Editing a minibinder against a Roadblock/LAMTOR2 domain protein

The target is a Roadblock/LAMTOR2 domain-containing protein from Candida/Metschnikowiaceae, possibly just one domain of it: MLQPKHISKTLSQVLSLAGQGPISASLLSKKGLPLATVLVPNLDISSDNLKVFSLLAINAFHQQTKAKSADLDDWAVMDVDGNLRTMVKRFSTEGGPKNLMYVVIFYLSGYEDGKAKAQLDVLTETLENELQGYVAA

The starting design is a 93-residue minibinder: NNNSKKISELEELEREIMKEIVDIIDREIRKVIEKAKKANDEEERRKVIKEVKMLYRLSAIVLRDADDDLVRMKKQLRKYMKILRKLLKEVSN

Two binder helices meet the site. Helix 1 runs from target loop residues M1 and Y134, past the target's S29 and nonpolar L33, P34 and L35, to D48 and K51 on a target helix. Helix 2 lies against the target's helical V52, L55, L56 and N59, and a binder loop reaches target K31.

All structures and binding effects here are inferred by computation, not observed in experiments. Each candidate makes its edits to the incumbent, the best binder so far, and is compared with it.

1. I17->V/L58->Q alters a helix 1 isoleucine resting on target L33, P34 and L35, and a helix 2 leucine resting on target V52, L55 and L56. The pair likely disfavors complex formation, so the starting design stays. V17 no longer reaches target L35, while Q58 loses target L55 but hydrogen-bonds to the backbone of target V52. Burying a polar amide among nonpolar side chains may cost more than that bond returns.

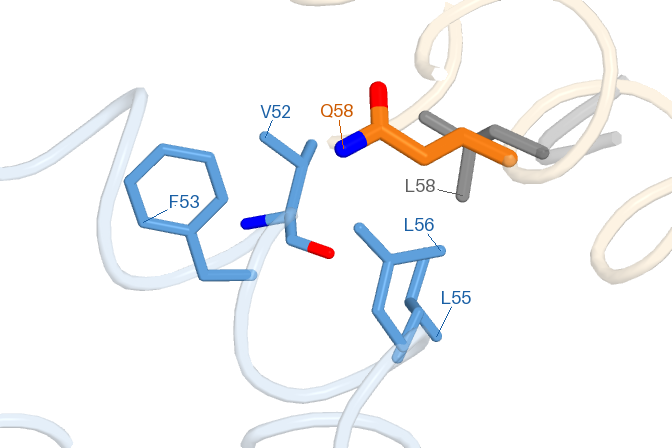
L58->Q, with the old side chain gray, the new one orange, and target V52, F53, L55 and L56 blue. These views use one predicted model apiece and draw its polar contacts as dashes; the discussion ignores those that don't recur across predictions.

2. E14->Q/I24->D changes two helix 1 residues. E14 hydrogen-bonds to target S29 and lies against target L33, and I24 touches target D48. The edits seem strongly unfavorable to predicted binding. No reliable bound arrangement emerges, so explanations are tentative, but an aspartate beside target D48 would bring two negative charges together.

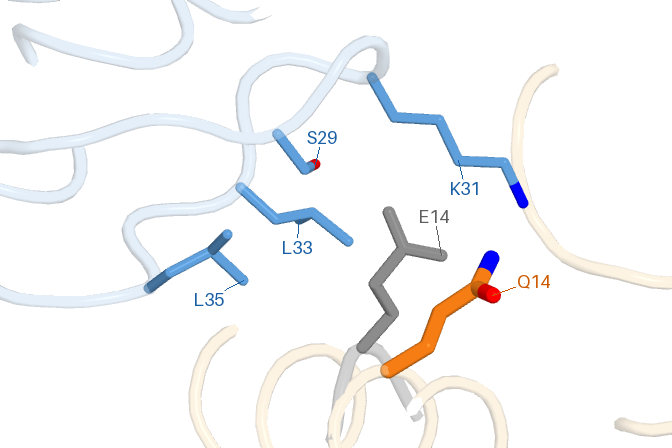
E14->Q near target S29, K31, L33 and L35, with the variant overlaid on the incumbent's pose.

3. L13->I/I24->P replaces the helix 1 residues touching target L35 and D48, respectively. In this variant, the predicted association is far weaker than in the incumbent. The binder cannot be placed with confidence. Proline lacks the backbone amide hydrogen that helical bonding needs, so it may distort helix 1.

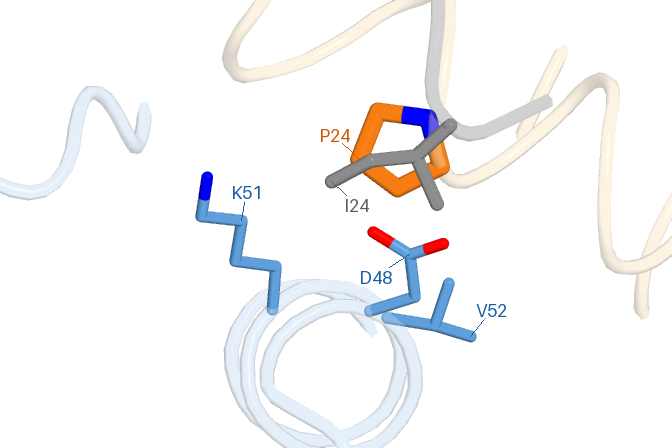
I24->P beside target D48, K51 and V52.

4. L13->Y/D65->S changes the leucine on target L35 and a helix 2 aspartate that grazes target K31. Versus the incumbent, this is probably the weaker binder. Y13 reaches target P4 and hydrogen-bonds to the backbone of target L35, while S65 stays marginal. However, binder L10, E14 and I61 lose packing against target L35, S29 and L55, respectively. Accommodating the ring may disturb the fit elsewhere.

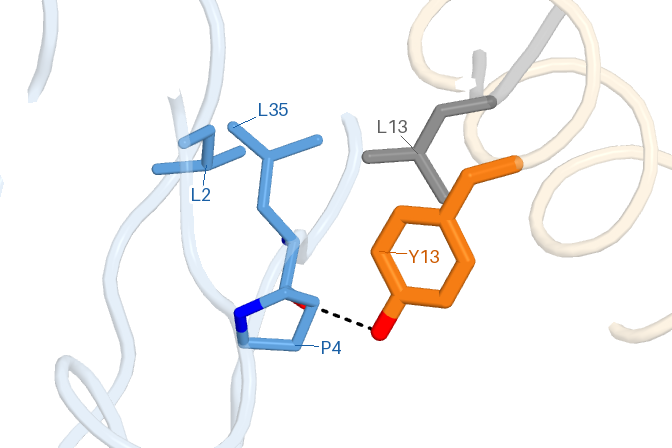
L13->Y among target L2, P4 and L35.

5. I24->F/D67->Y puts aromatic rings in place of the isoleucine on target D48 and the loop aspartate salt-bridged to target K31. Predicted binding trails the incumbent's by a wide margin. The pose is uncertain. Crowding near target D48 and loss of the salt bridge are both plausible causes.

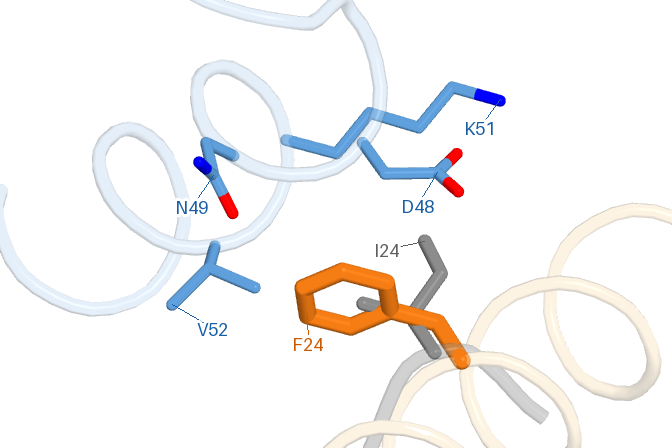
I24->F beside target D48, N49, K51 and V52.

6. E14->W/E28->N replaces the hydrogen-bond partner of target S29 and a helix 1 glutamate with no steady target contact. The computed outcome is a less stable complex. No dependable geometry is available, but position 14 is the likelier cause, since tryptophan is much bulkier and cannot accept hydrogen bonds as a carboxylate does.

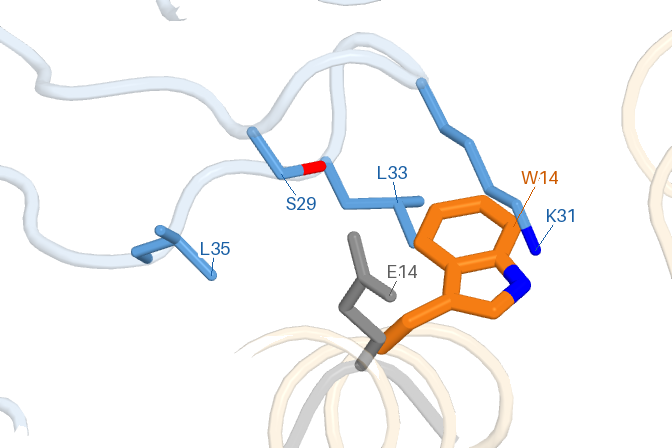
E14->W near target S29, K31, L33 and L35, overlaid on the incumbent's pose.

7. E14->K/E20->Q reverses the charge beside target S29 and neutralizes the helix 1 glutamate paired with target K51. This likely disfavors complex formation severely. The model settles on no clear pose. K14 could be repelled by nearby target K31, and Q20 cannot form a salt bridge, but this candidate cannot separate the two effects.

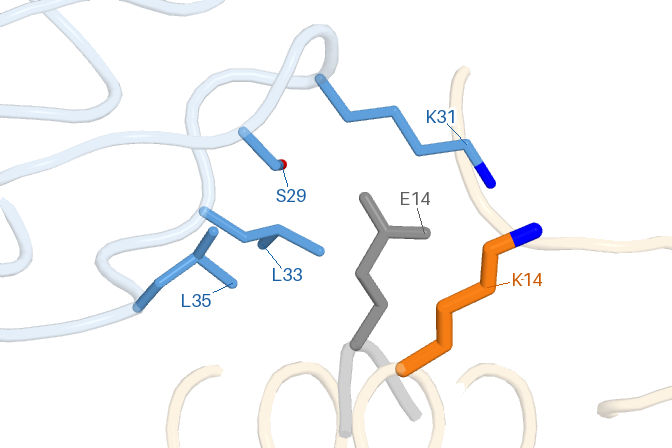
E14->K near target S29, K31, L33 and L35, overlaid on the incumbent's pose.

8. E9->Y/I17->A changes a helix 1 glutamate touching target M1 and the isoleucine on target L33, P34 and L35. The pair seems strongly favorable to predicted binding, and the variant becomes the incumbent. Y9 nestles against target L2, P4 and Y134 and hydrogen-bonds to the backbone of that L2. A17 keeps target L33 and P34. Binder L10 and L13 leave target L35, while binder K6, L10 and E11 gain target Y134, A136 and A137, respectively. The ring and the smaller alanine may together let helix 1 settle against both ends of the target chain.

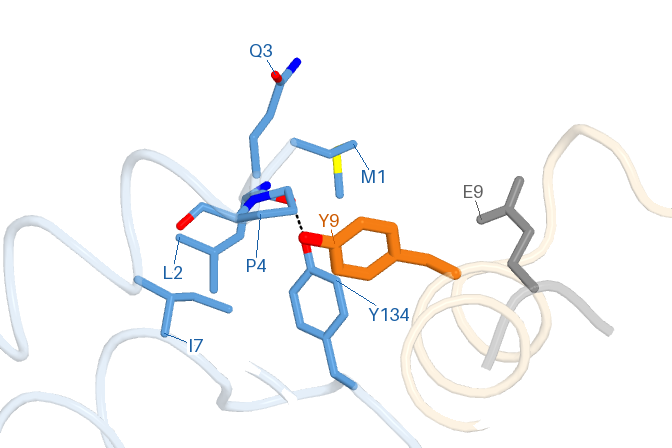
E9->Y among target M1, L2, P4 and Y134.

9. I21->L/M54->R alters a helix 1 isoleucine now against target P34 and K51, and a helix 2 methionine on target L56. The modelled association is weaker than the incumbent's. L21 retains only target P34. R54 touches target F53 and L56, but binder L58 loses its contact with the latter. A charged group may suit this nonpolar patch poorly, and leucine's different branching may also loosen the fit.

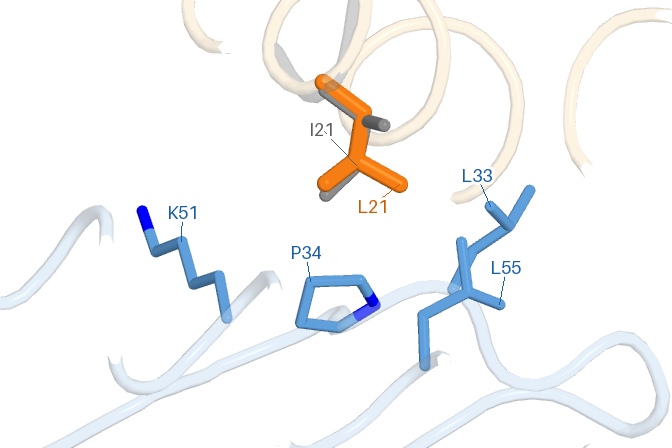
I21->L among target L33, P34, K51 and L55.

10. Y9->V/V62->F exchanges the tyrosine on target L2, P4 and Y134, and a helix 2 valine that just brushes target L55. Versus the incumbent, this is probably a much weaker binder. Its placement is unresolved. Valine presumably cannot span the surface the tyrosine covers, and phenylalanine may crowd helix 2 away from the target.

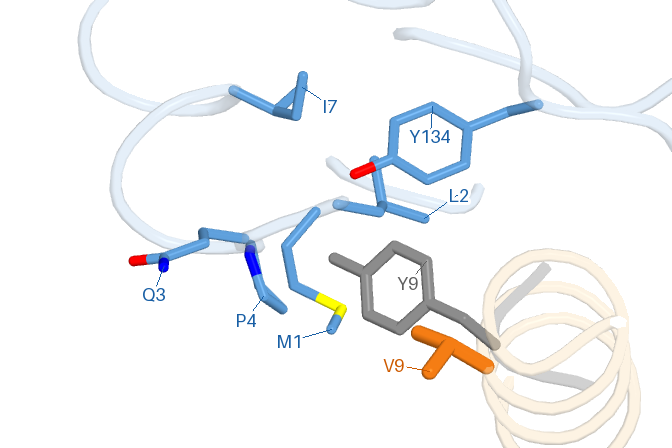
Y9->V among target M1, L2, P4 and Y134.

11. V32->L/L58->A changes a helix 1 valine without steady target contact and the leucine on target V52, L55 and L56. Predicted binding surpasses the incumbent's, and both edits carry forward. L32 remains off the interface, A58 only skims the leucine's former partners, and binder D67 loses its salt bridge to target K31. These contacts do not explain the gain. Relieved crowding or steadier helices are possibilities, as leucine favors helices more than valine does.

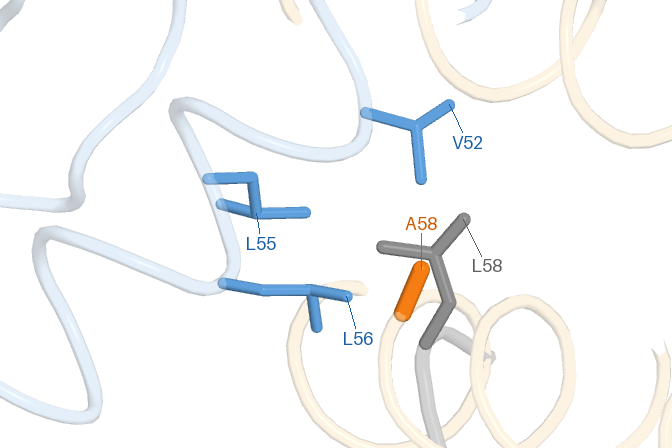
L58->A facing target V52, L55 and L56.

12. E14->K/E20->K puts lysines in place of the glutamates that engage target S29 and K51. The expected outcome is a greatly destabilized complex. There is no trustworthy pose to inspect, but both new positive charges would sit near target lysines, K31 and K51, making repulsion a reasonable inference.

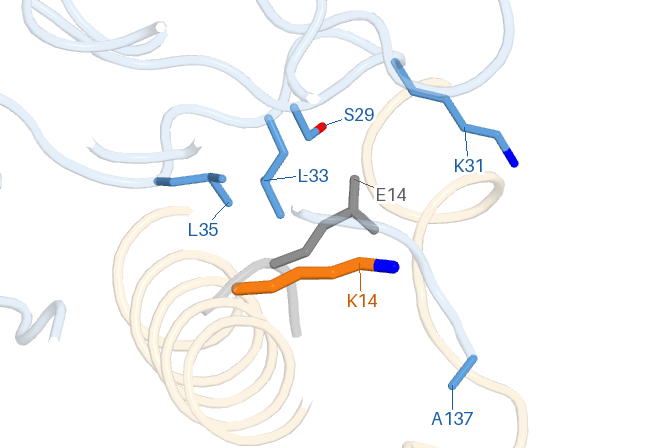
E14->K near target S29, K31, L33 and A137.

13. E11->N/E14->R alters the helix 1 glutamate on target A137 and the one on target S29 and L33. The pair likely disfavors complex formation strongly. The binder adopts a different pose, in which N11 has no steady partner. R14 lies against target H62, making a backbone hydrogen bond with it, close to the like charge of target K66. The move suggests that the original site accommodates these edits poorly.

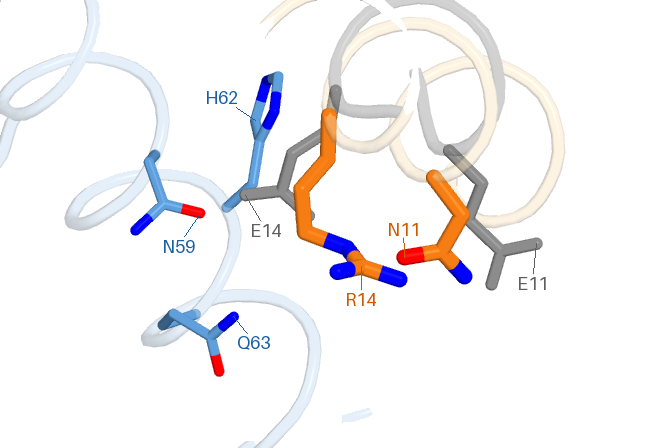
E11->N/E14->R with target N59, H62 and Q63, the incumbent overlaid on the variant's pose.

14. M18->E/V62->T replaces a helix 1 methionine on target L33 and the valine at the edge of target L55. The edits seem highly unfavorable to predicted binding. E18 still touches target L33, while T62 meets target L33 and L55 and hydrogen-bonds to target N59. Binder K6, A17 and M54 lose packing against target Y134, L33 and L56, respectively. The cost of pressing a carboxylate against leucine, plus those losses, may outweigh the new bond.

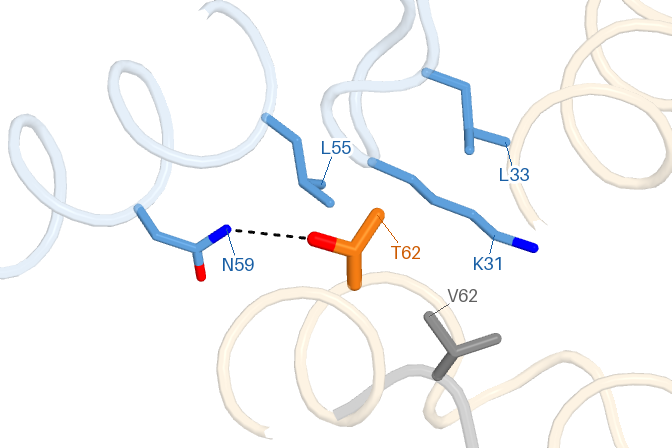
V62->T near target K31, L33, L55 and N59, the incumbent overlaid on the variant's pose.

15. E14->G/I61->L removes the side chain bonded to target S29 and reshapes a helix 2 residue on target L55 and N59. The computed association is weaker than the incumbent's. L61 keeps both partners, but G14 only grazes target L33 and L35, and binder R64 loses its hydrogen bond to target N59. New packing against target I7, M101 and L35 apparently cannot offset the missing bonds and glycine's tendency to loosen helices.

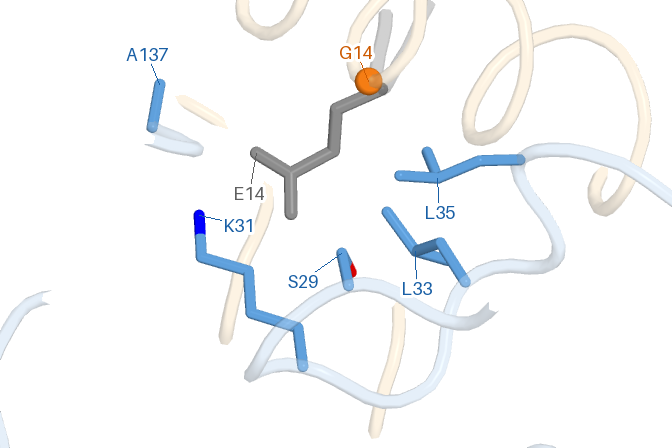
E14->G near target S29, K31, L33 and L35.

16. A17->I/M54->F enlarges the alanine on target L33 and P34 and the methionine now on target F53 and L56. Versus the incumbent, this is probably by far the weaker binder. Yet contacts grow: I17 adds target L35, F54 and binder I24 add target V52, and binder I61 adds target L56. The contacts alone do not explain the result, although extra bulk may keep the helices from seating comfortably.

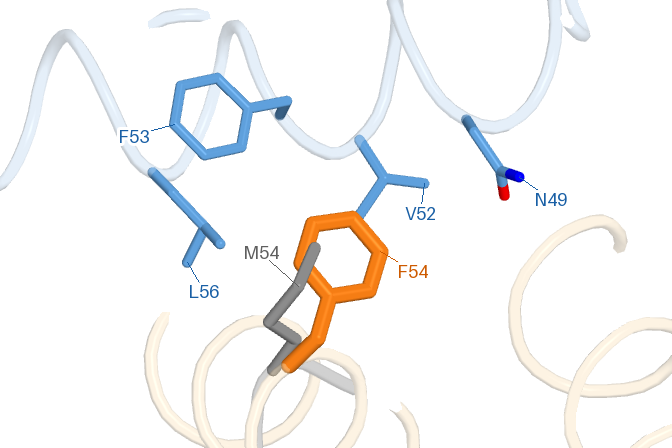
M54->F facing target N49, V52, F53 and L56.

17. E20->Q/K50->H changes the glutamate salt-bridged to target K51 and a helix 2 lysine that scarcely reaches target V80. Predicted binding resembles that of the incumbent, which is retained. Q20 only brushes target K51, and H50 has no lasting contact. The salt bridge thus appears dispensable, perhaps because water competes for both charges. This points to E14->K as the main problem in candidate 7, though the incumbent there is different.

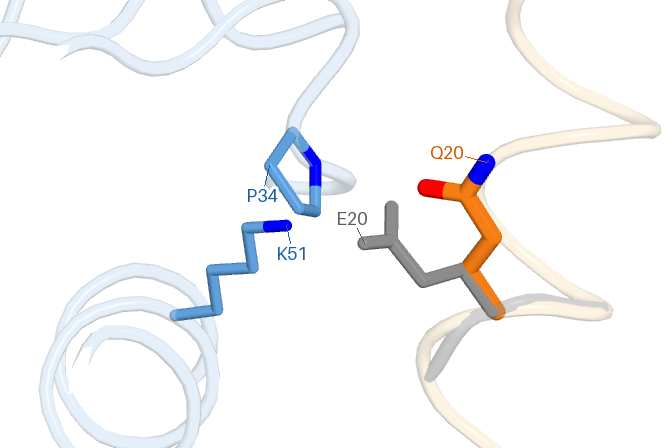
E20->Q beside target P34 and K51.

18. K6->G/E20->D replaces a helix 1 lysine that lies on target Y134 and hydrogen-bonds to the backbone of target Q132, and shortens the partner of target K51. The predicted outcome is a complex of about the same stability, so the incumbent stays. D20 preserves the salt bridge, while G6 makes no steady contact. The lysine's interactions, near the start of the helix, probably contribute little.

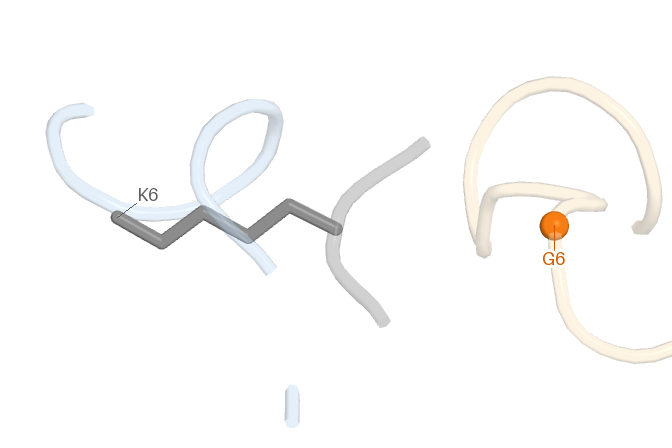
K6->G, with the incumbent overlaid on the variant's pose and no target residue near enough to draw.

19. Y9->E/A58->L restores two starting residues, replacing the tyrosine on target M1, L2, P4 and Y134 and the alanine skimming target V52, L55 and L56. This likely disfavors complex formation, and neither edit is kept. E9 makes only glancing contacts and lacks the backbone hydrogen bond. L58 rests on target V52 and L55, and binder D67 regains target K31. Losing the ring plausibly outweighs these gains, though renewed bulk at 58 may also contribute.

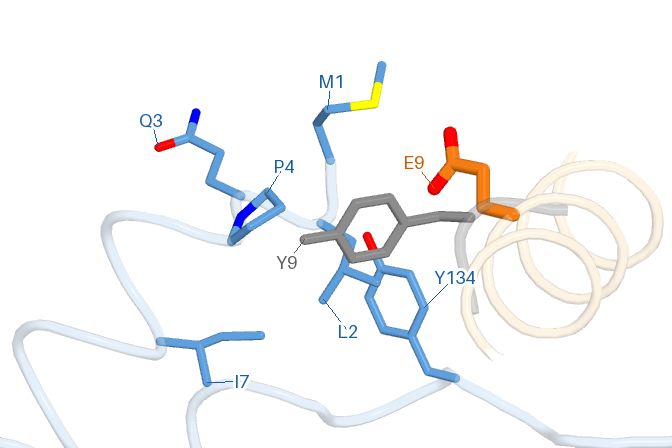
Y9->E among target M1, L2, P4 and Y134.

The best design overall is candidate 11, carrying E9->Y/I17->A/V32->L/L58->A. It has a confidently modelled interface and is predicted to bind far better than the start.

Its sequence is: NNNSKKISYLEELEREAMKEIVDIIDREIRKLIEKAKKANDEEERRKVIKEVKMLYRASAIVLRDADDDLVRMKKQLRKYMKILRKLLKEVSN

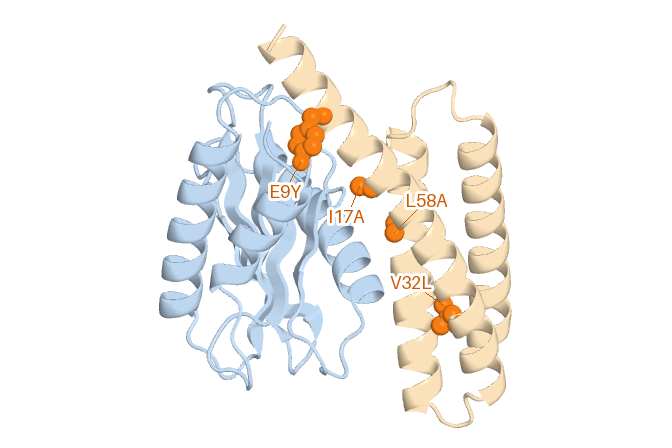
The whole final complex, with the target pale blue, the binder pale orange and side chains that differ from the start as orange spheres.

On binder helix 1, the predictions favor tyrosine at 9, covering target L2, P4 and Y134 and bonding to the backbone, with binder L10 and E11 along the target's C-terminal tail. They favor glutamate at 14 beside target S29: every candidate replacing it fares worse, whether the substitute is neutral or positive, large or small. Over target L33 and P34, the preferred combination is a small alanine at 17 with nonpolar M18 and I21. Isoleucine remains the choice at 24, near the salt bridge between binder R27 and target D48.

On helix 2, the favored design presents M54, a small A58 and I61 to the target's nonpolar helical face, with binder R64 hydrogen-bonding to target N59. Leucine at 32 accompanies A58 from outside the interface. The binder's K6 contacts and its E20 and D67 salt bridges appear expendable.

The predictions argue against positive charge at 14, against proline, aspartate or phenylalanine at 24, and against added bulk or charge facing the nonpolar patches at 17, 18 and 54. Because all edits come in pairs, each single-position preference is an inference. Overall, the predictions favor side chains sized and chemically matched to their patch over those that simply touch more of the target.